# Fitting a nanobody to the ribosomal silencing factor RsfS

How does a binder cover oily side chains while satisfying the acids and backbone groups beside them? This site on RsfS from Chloroflexota poses that problem, mixing tryptophans, leucines and isoleucines with glutamate and aspartate.

Target sequence: MDSNALARWIVDLVEEKQATDIVLLDIHDQTTIADYFVIATVDNERQAQAIESDLLEKLKVEQNIRPLGIEGSQERGSGWILLDYGDVIVHLFTEEARQYYKLEELWNKANVVVKVF

Starting nanobody: QVQLQESGGGLVQAGGSLRLSCAASGRTISTYAMGWYRQAPGKEREFVATIGRSGLAYYADSVKGRFTISRDNAKNTVYLQMNSLKPEDTAVYYCAALGGGPNPIGLYFEEEVDYWGQGTQVTVSS

The predicted pose of the binder on its target:
């Protein structure tokens, strides 16, 4: 599965799991860290953890894809879970954390490929 | 408040190695993403490496494979192991912390840095 297909698959899954304000950013021209960011808002840490678990399971089972790393999933109150799938990095934010960190403003030269909501 | 102090800089010949340390005080850094930046004379400060709370690390392309960032939360310290040094690595190196956030992606942009160290000079001679 190429990076665009993986990114769109993840967008579809997080939308299905009721995440909101979903943005797919194409960042490949700005950095070699990844090709895409998927950024989504979740209602609370419980929803974030549920989405994280579903991503990990489905990508492993259906695509044999495991993340290179995860940050924030074991930290209560952070409001930001990061899953690094190599070419695609997934950011799950609570609304409060999304407004605080403003990750999209930092990457404001990125091409917005998909926006849901 | 977090206060950061770098050490371990100096003069080294090309191909050599140095290990920078960044000692933190005021509060524990165990919940922060940490990083290193550098500034060569006449240039803007640039990202070198970041490390998240769980050890997930990111590197600038110019140092990938030669530099390794690590952290020792028990000693409240972050390290930068610099191998195969080149004259182009000559700069003042700054330790950085993203206040309140564990994720290393924020430190990729210096605008997200809440706490800066004083800097330590690294000079690589040919």
């Amino acid at each position: 599965m190429d990076s665009n297909a993986l990114a769109r698959w993840i967008v579809d899954l997080v939308e299905e799991k009721q995440a909101t304000d979903i943005v797919l950013l194409d960042i490949h021209d700005q950095t070699t860290i990844a090709d895409y960011f998927v950024i989504a808002t979740v209602d609370n840490e419980r929803q974030a953890q549920a989405i994280e678990s579903d991503l990990l399971e489905k990508l492993k089972v259906e695509q044999n894809i495991r993340p290179l790393g995860i940050e924030g999933s074991q930290e209560r109150g952070s409001g930001w879970i990061l899953l690094d799938y190599g070419d695609v990095i997934v950011h799950l934010f609570t609304e409060e954390a999304r407004q605080y960190y403003k990750l999209e403003e930092l990457w404001n030269k990125a091409n917005v490929v998909v926006k849901v909501f | 408040q977090v206060q950061l102090q770098e050490s371990g800089g100096g003069l080294v010949q090309a191909g050599g190695s140095l290990r920078l340390s960044c000692a933190a005080s005021g509060r524990t850094i165990s919940t922060y993403a940490m990083g290193w930046y550098r500034q060569a004379p006449g240039k803007e400060r640039e990202f070198v490496a970041t490390i998240g709370r769980s050890g997930l690390a990111y590197y600038a392309d110019s140092v990938k494979g030669r530099f390794t960032i690590s952290r020792d939360n028990a000693k409240n310290t972050v390290y930068l192991q610099m191998n195969s040094l080149k004259p182009e690595d000559t700069a003042v190196y700054y330790c950085a912390a993203l206040g309140g956030g564990p994720n290393p992606i924020g430190l990729y942009f210096e605008e997200e840095v809440d706490y800066w160290g004083q800097g330590t000079q690294v000079t690589v001679s040919s």

All structures and binding outcomes here are computed, not measured. Numbering is sequential along each chain, with no antibody scheme. Each round swaps nanobody residues in the baseline, the best design so far.

## Round 1: Gly55Ala and Tyr58Thr

In CDR2, Gly55 grazes target Glu71, while Tyr58 lies against target Ile33, Asp84 and Ile89, hydrogen-bonding to the aspartate. What do alanine and threonine do here?

Prediction: The pair scores far below the baseline and is dropped. No reliable pose emerges. Losing the ring is a plausible cause, but neither swap is isolated.

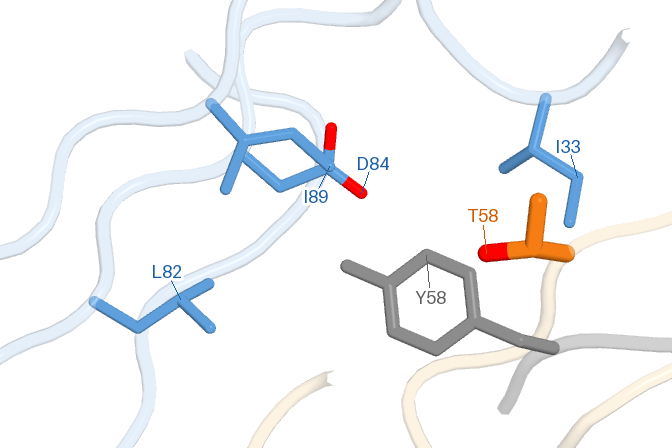
Tyr58Thr, old side chain gray and new orange, with target Ile33, Asp84 and Ile89 in blue. Here and below, any dashes link polar atoms that lie close in one sampled model; only those that persist from model to model count as bonds in the text.

## Round 2: Phe109Leu

Phe109 in CDR3 rests on target Leu106 and Trp107. Does its ring matter?

Prediction: Predicted affinity holds about level, and Phe109 stays. Leucine keeps only the target Leu106 contact, so partial hydrophobic cover may suffice.

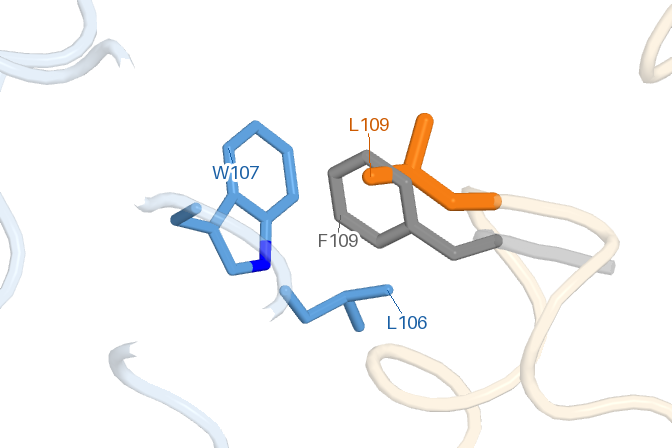
Phe109Leu beside target Leu106 and Trp107.

## Round 3: Tyr58Gln and Gly99Leu

Tyr58 meets target Ile33, Asp84 and Ile89; Gly99 in CDR3 has no steady partner. What follows with glutamine and leucine?

Prediction: Predicted affinity falls sharply, and both are discarded. The pose is uncertain. Two losses involving Tyr58 suggest its ring matters, though each includes another swap.

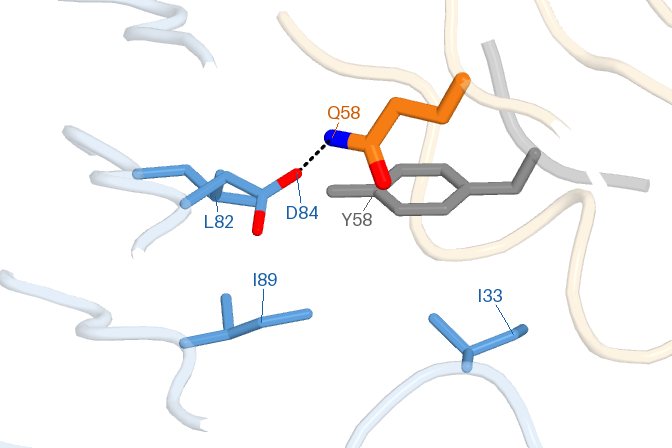
Tyr58Gln beside target Ile33, Asp84 and Ile89.

## Round 4: Leu56Phe

Leu56 in CDR2 sits against target Gly69 and Glu71, its backbone hydrogen-bonded to the latter. How does a larger hydrophobe fare?

Prediction: The swap is predicted to impair binding greatly, so leucine stays. No dependable pose is found; perhaps the ring cannot fit against this strand.

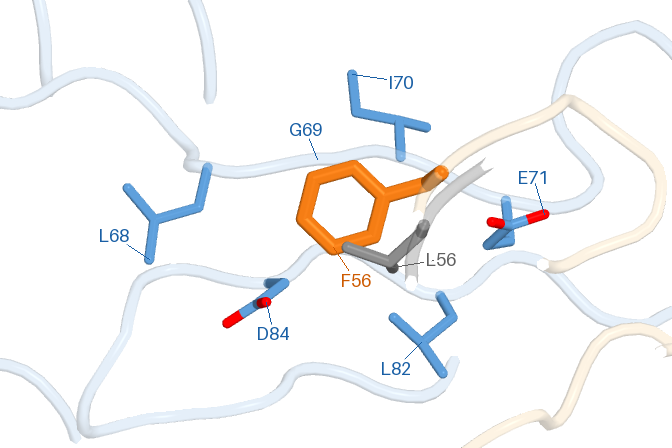
Leu56Phe beside target Gly69 and Glu71.

## Round 5: Arg53Glu

Arg53 in CDR2 forms a salt bridge with target Glu75 and a backbone hydrogen bond to target Glu71. What does reversing its charge do?

Prediction: Predicted affinity rises, and Glu53 joins the baseline. The backbone bond survives, but the salt bridge goes and a like charge sits near target Glu71. These contacts do not explain the gain.

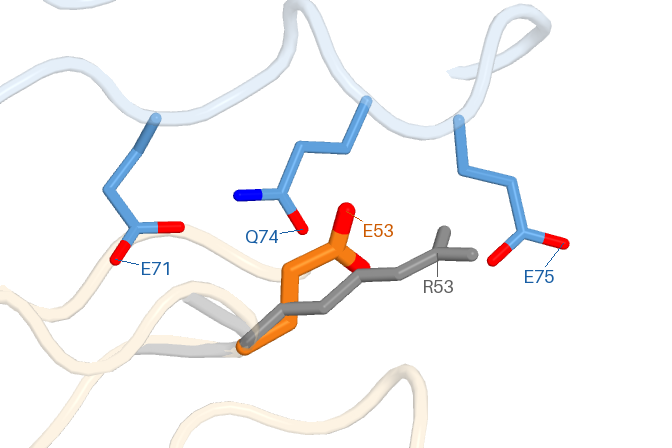
Arg53Glu beside target Glu71 and Glu75.

## Round 6: Ser54Gly

Ser54 in CDR2 hydrogen-bonds to target Glu71 and the backbone of target Ile70. What happens without its hydroxyl?

Prediction: The variant scores about even with the baseline and is not adopted. Only the backbone bond to target Glu71 remains, suggesting that the hydroxyl adds little.

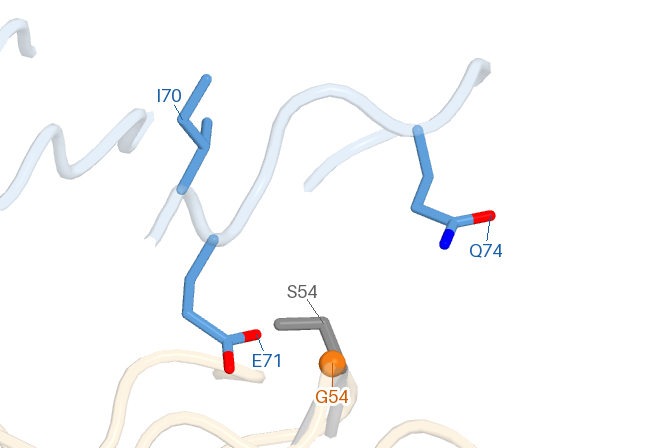
Ser54Gly beside target Ile70 and Glu71.

## Round 7: Tyr108Leu and Glu112Gly

In CDR3, Tyr108 touches target Ile33 and Trp107, and Glu112 touches target Leu106. What if both shrink?

Prediction: Together they are predicted to improve binding, and both are kept. Leu108 retains both partners, while Gly112 has no lasting contact. Either swap may help by removing a polar group from an oily patch.

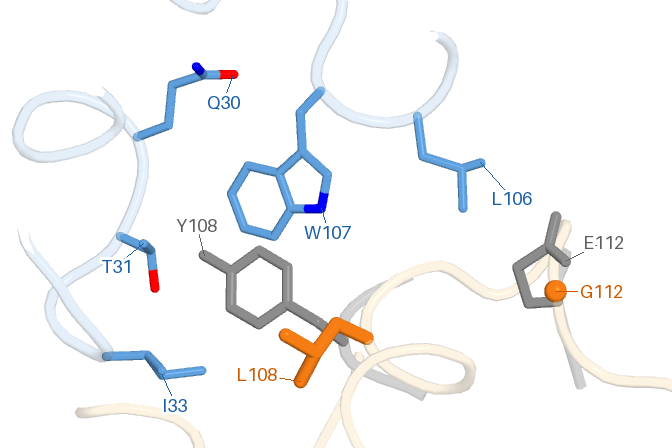
Tyr108Leu and Glu112Gly beside target Ile33, Leu106 and Trp107.

## Round 8: Pro104Gly

Pro104 in CDR3 leans on target Glu71. What comes of trading rigidity for flexibility?

Prediction: Predicted affinity increases, so Gly104 carries forward. It has no steady contact itself, but binder Gly100 and Gly101 regain backbone hydrogen bonds to target Tyr101, and binder Glu53 bonds to the backbone of target Gly72. A freer loop may settle better, despite losing some contact with target Trp80.

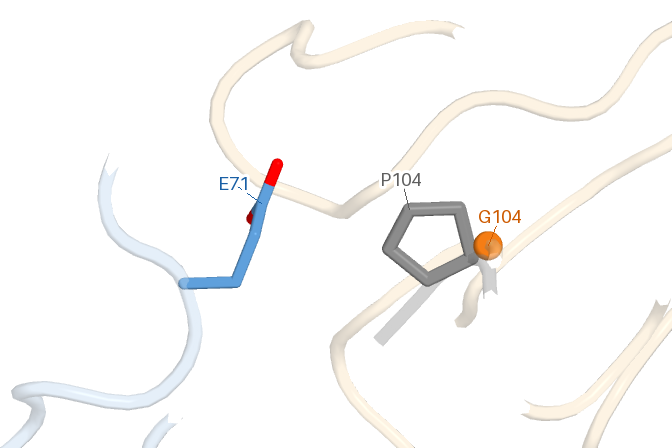
Pro104Gly beside target Glu71.

## Round 9: Ser54Gly, Gly106Leu and Phe109Val

Ser54 bonds to target Ile70 and Glu71, Gly106 in CDR3 skims target Trp80, and Phe109 covers target Leu106 and Trp107. How does redistributing bulk play out?

Prediction: The trio scores below the baseline and is set aside. Binder Leu106 reaches target Trp80, Tyr101, Leu103 and Leu106, but Val109 holds only target Trp107, and the serine's side-chain bonds vanish. The losses may outweigh the new packing.

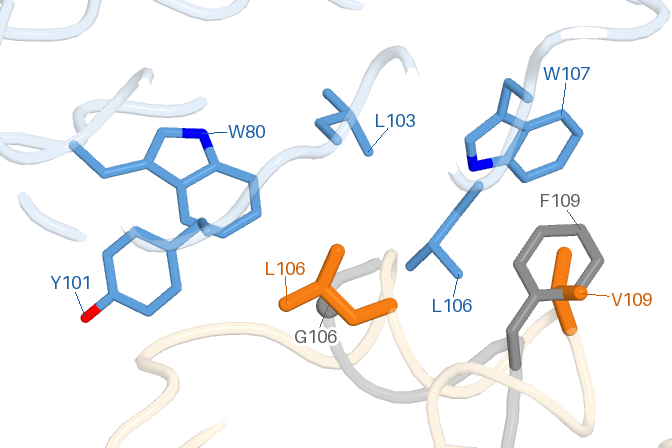
Gly106Leu and Phe109Val beside target Trp80, Tyr101, Leu106 and Trp107.

## Round 10: Asn103Gly

Asn103 in CDR3 nestles among target Glu71, Trp80 and Leu82. What does removing its side chain do?

Prediction: Predicted affinity decreases steeply, and Asn103 remains. Glycine hardly reaches those residues, probably leaving a gap that asparagine fits.

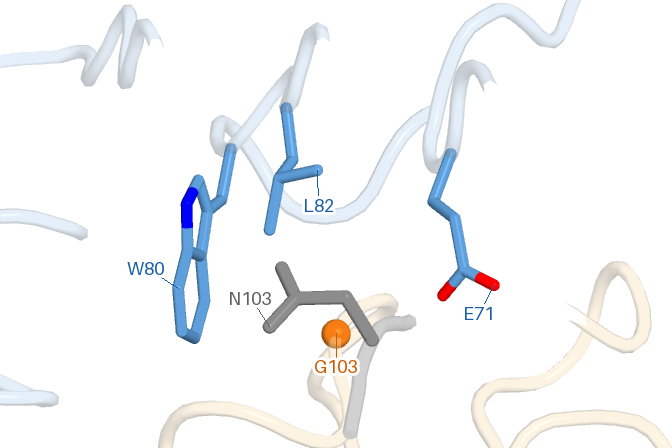
Asn103Gly beside target Glu71, Trp80 and Leu82.

## Round 11: Asn103Tyr

What if tyrosine takes that asparagine's place among target Glu71, Trp80 and Leu82?

Prediction: This variant scores far below the baseline, which stands. Tyrosine keeps those partners and hydrogen-bonds to the target backbone at Gly72 and Trp80, but binder Glu53 loses its bonds to target Glu71 and Gly72. The ring may displace CDR2.

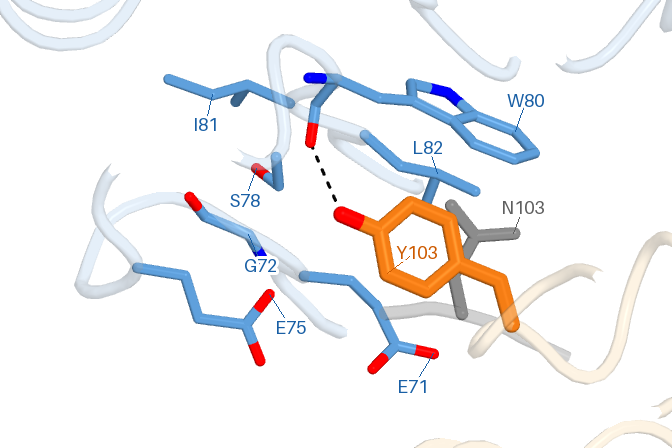
Asn103Tyr beside target Glu71, Gly72, Trp80 and Leu82.

## Round 12: Leu56Ile

Leu56 now contacts target Gly69, Glu71 and Asp84. Does moving its branch point matter?

Prediction: Predicted affinity falls, so leucine is retained. Isoleucine trades target Asp84 for Ile70, and binder Tyr58 also loses its packing against that aspartate. Together with the phenylalanine result, this suggests that shape matters beyond hydrophobicity.

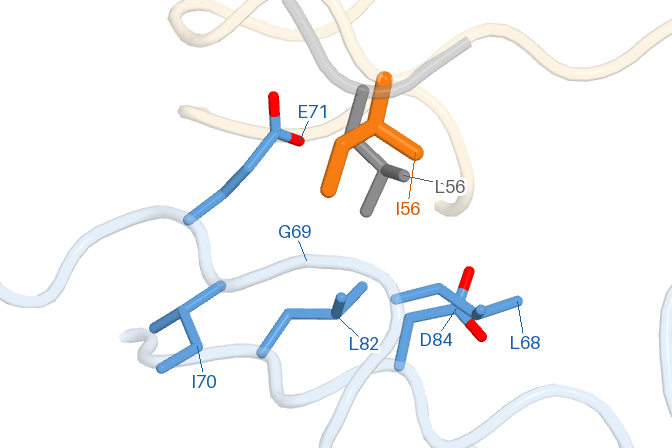
Leu56Ile beside target Gly69, Ile70, Glu71 and Asp84.

## Round 13: Gly52Ile and Ser54Asn

In CDR2, Gly52 brushes target Glu71, and Ser54 bonds to target Ile70 and Glu71. What if both grow?

Prediction: The pair is predicted to impair binding severely and is dropped. The complex has no trustworthy pose. Crowding is plausible, from either swap or both.

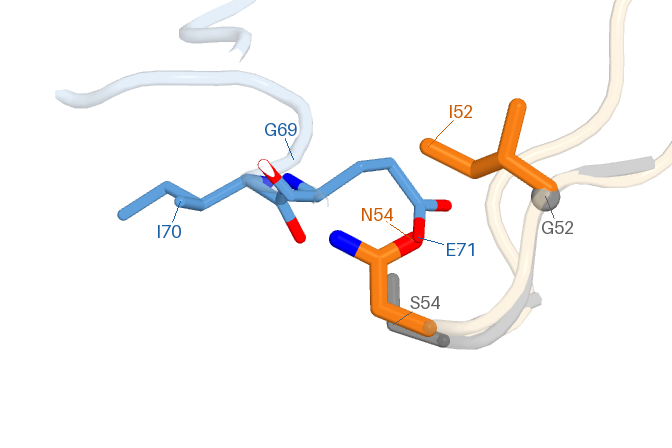
Gly52Ile and Ser54Asn laid onto the baseline's pose, beside target Gly69, Ile70 and Glu71.

## Round 14: Ser54His

How does histidine alone fare in place of Ser54, the partner of target Ile70 and Glu71?

Prediction: Predicted affinity decreases, leaving the baseline unchanged. Histidine bonds to target Glu71 but loses Ile70. Glycine loses that bond too at no clear cost, so bulk seems the likelier cause.

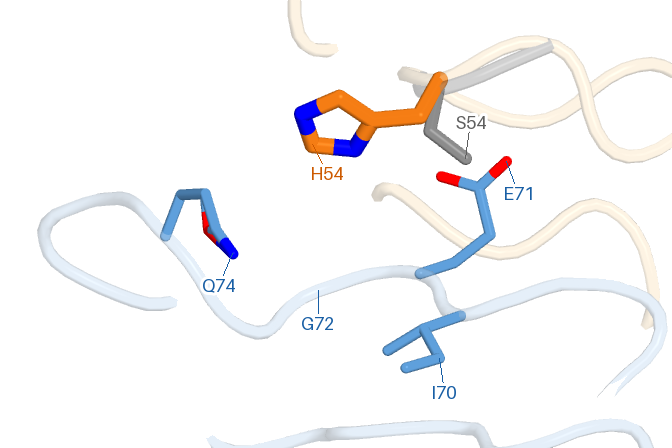
Ser54His beside target Ile70, Glu71 and Gly72.

## Round 15: Ser54Gly, Gly99Glu and Gly106Leu

Ser54 bonds to target Ile70 and Glu71, while Gly99 and Gly106 only graze target Tyr101 and Trp80, respectively. What does this combination do?

Prediction: Predicted affinity rises, and all three enter the baseline. Gly54 keeps its backbone bond, Glu99 finds no steady partner, and binder Leu106 settles against target Trp80, Tyr101, Leu103 and Leu106. That packing plausibly helps, but round 9 has it too; the difference lies in keeping Phe109, adding Glu99, or both.

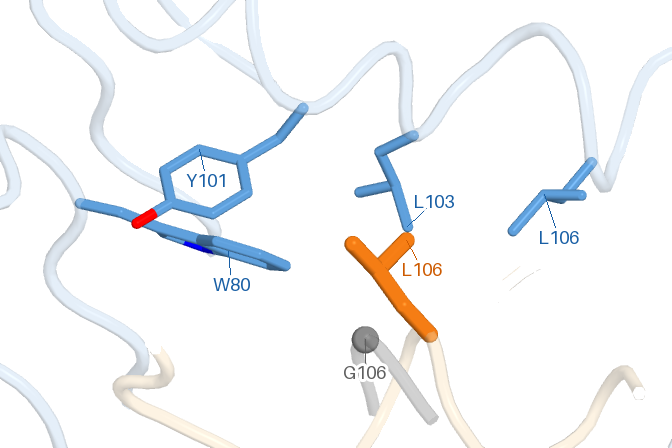
Gly106Leu beside target Trp80, Tyr101, Leu103 and Leu106.

## Round 16: Asn103Ile

Asn103 still touches target Glu71, Trp80 and Leu82. How does a hydrophobe of similar size compare?

Prediction: Isoleucine scores far below the baseline and is not kept. It touches the same residues, but binder Pro102 loses target Gly72 and Trp80, and binder Gly101 loses its bond to target Tyr101. All three replacements suggest that asparagine's particular shape and polarity suit this loop.

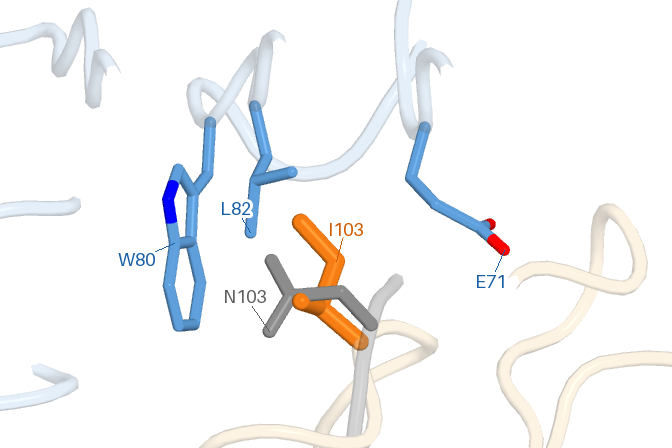
Asn103Ile beside target Glu71, Trp80 and Leu82.

## What this target wants

The best design comes from round 15 and scores far above the start. It carries Arg53Glu, Ser54Gly, Gly99Glu, Pro104Gly, Gly106Leu, Tyr108Leu and Glu112Gly.

Final nanobody: QVQLQESGGGLVQAGGSLRLSCAASGRTISTYAMGWYRQAPGKEREFVATIGEGGLAYYADSVKGRFTISRDNAKNTVYLQMNSLKPEDTAVYYCAALEGGPNGILLLFEEGVDYWGQGTQVTVSS

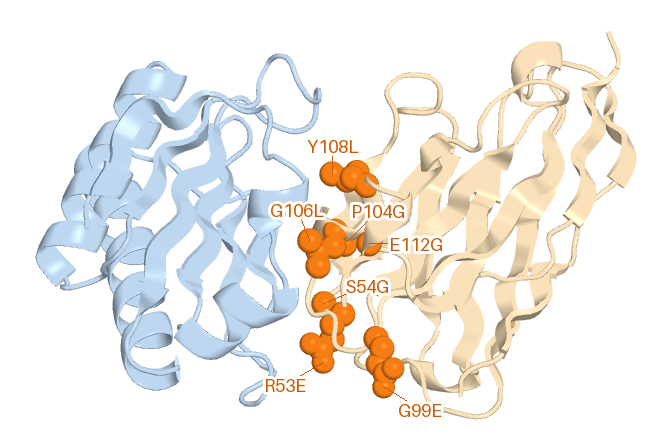
The final complex, target pale blue and binder pale orange, with side chains that differ from the start as orange spheres.

In CDR2, the predictions favor a small residue at 54 and leucine at 56, with backbone hydrogen bonds to target Glu71. Tyrosine at 58 appears to suit target Ile33, Asp84 and Ile89, offering both ring and hydroxyl. Glutamate scores above arginine at 53, for unclear reasons.

In CDR3, they favor asparagine at 103, glycine at 104, and backbone bonds from Gly100 and Gly101 to target Tyr101. Hydrophobic side chains at binder positions 105, 106, 108 and 109 cover the patch around target Trp80 and Trp107.

The predictions argue against replacing binder Asn103 or Leu56 and against bulk at 54. Less certainly, since these swaps come only in combinations, they discourage losing Tyr58, enlarging Gly52 or Gly55, and shrinking position 109 to valine.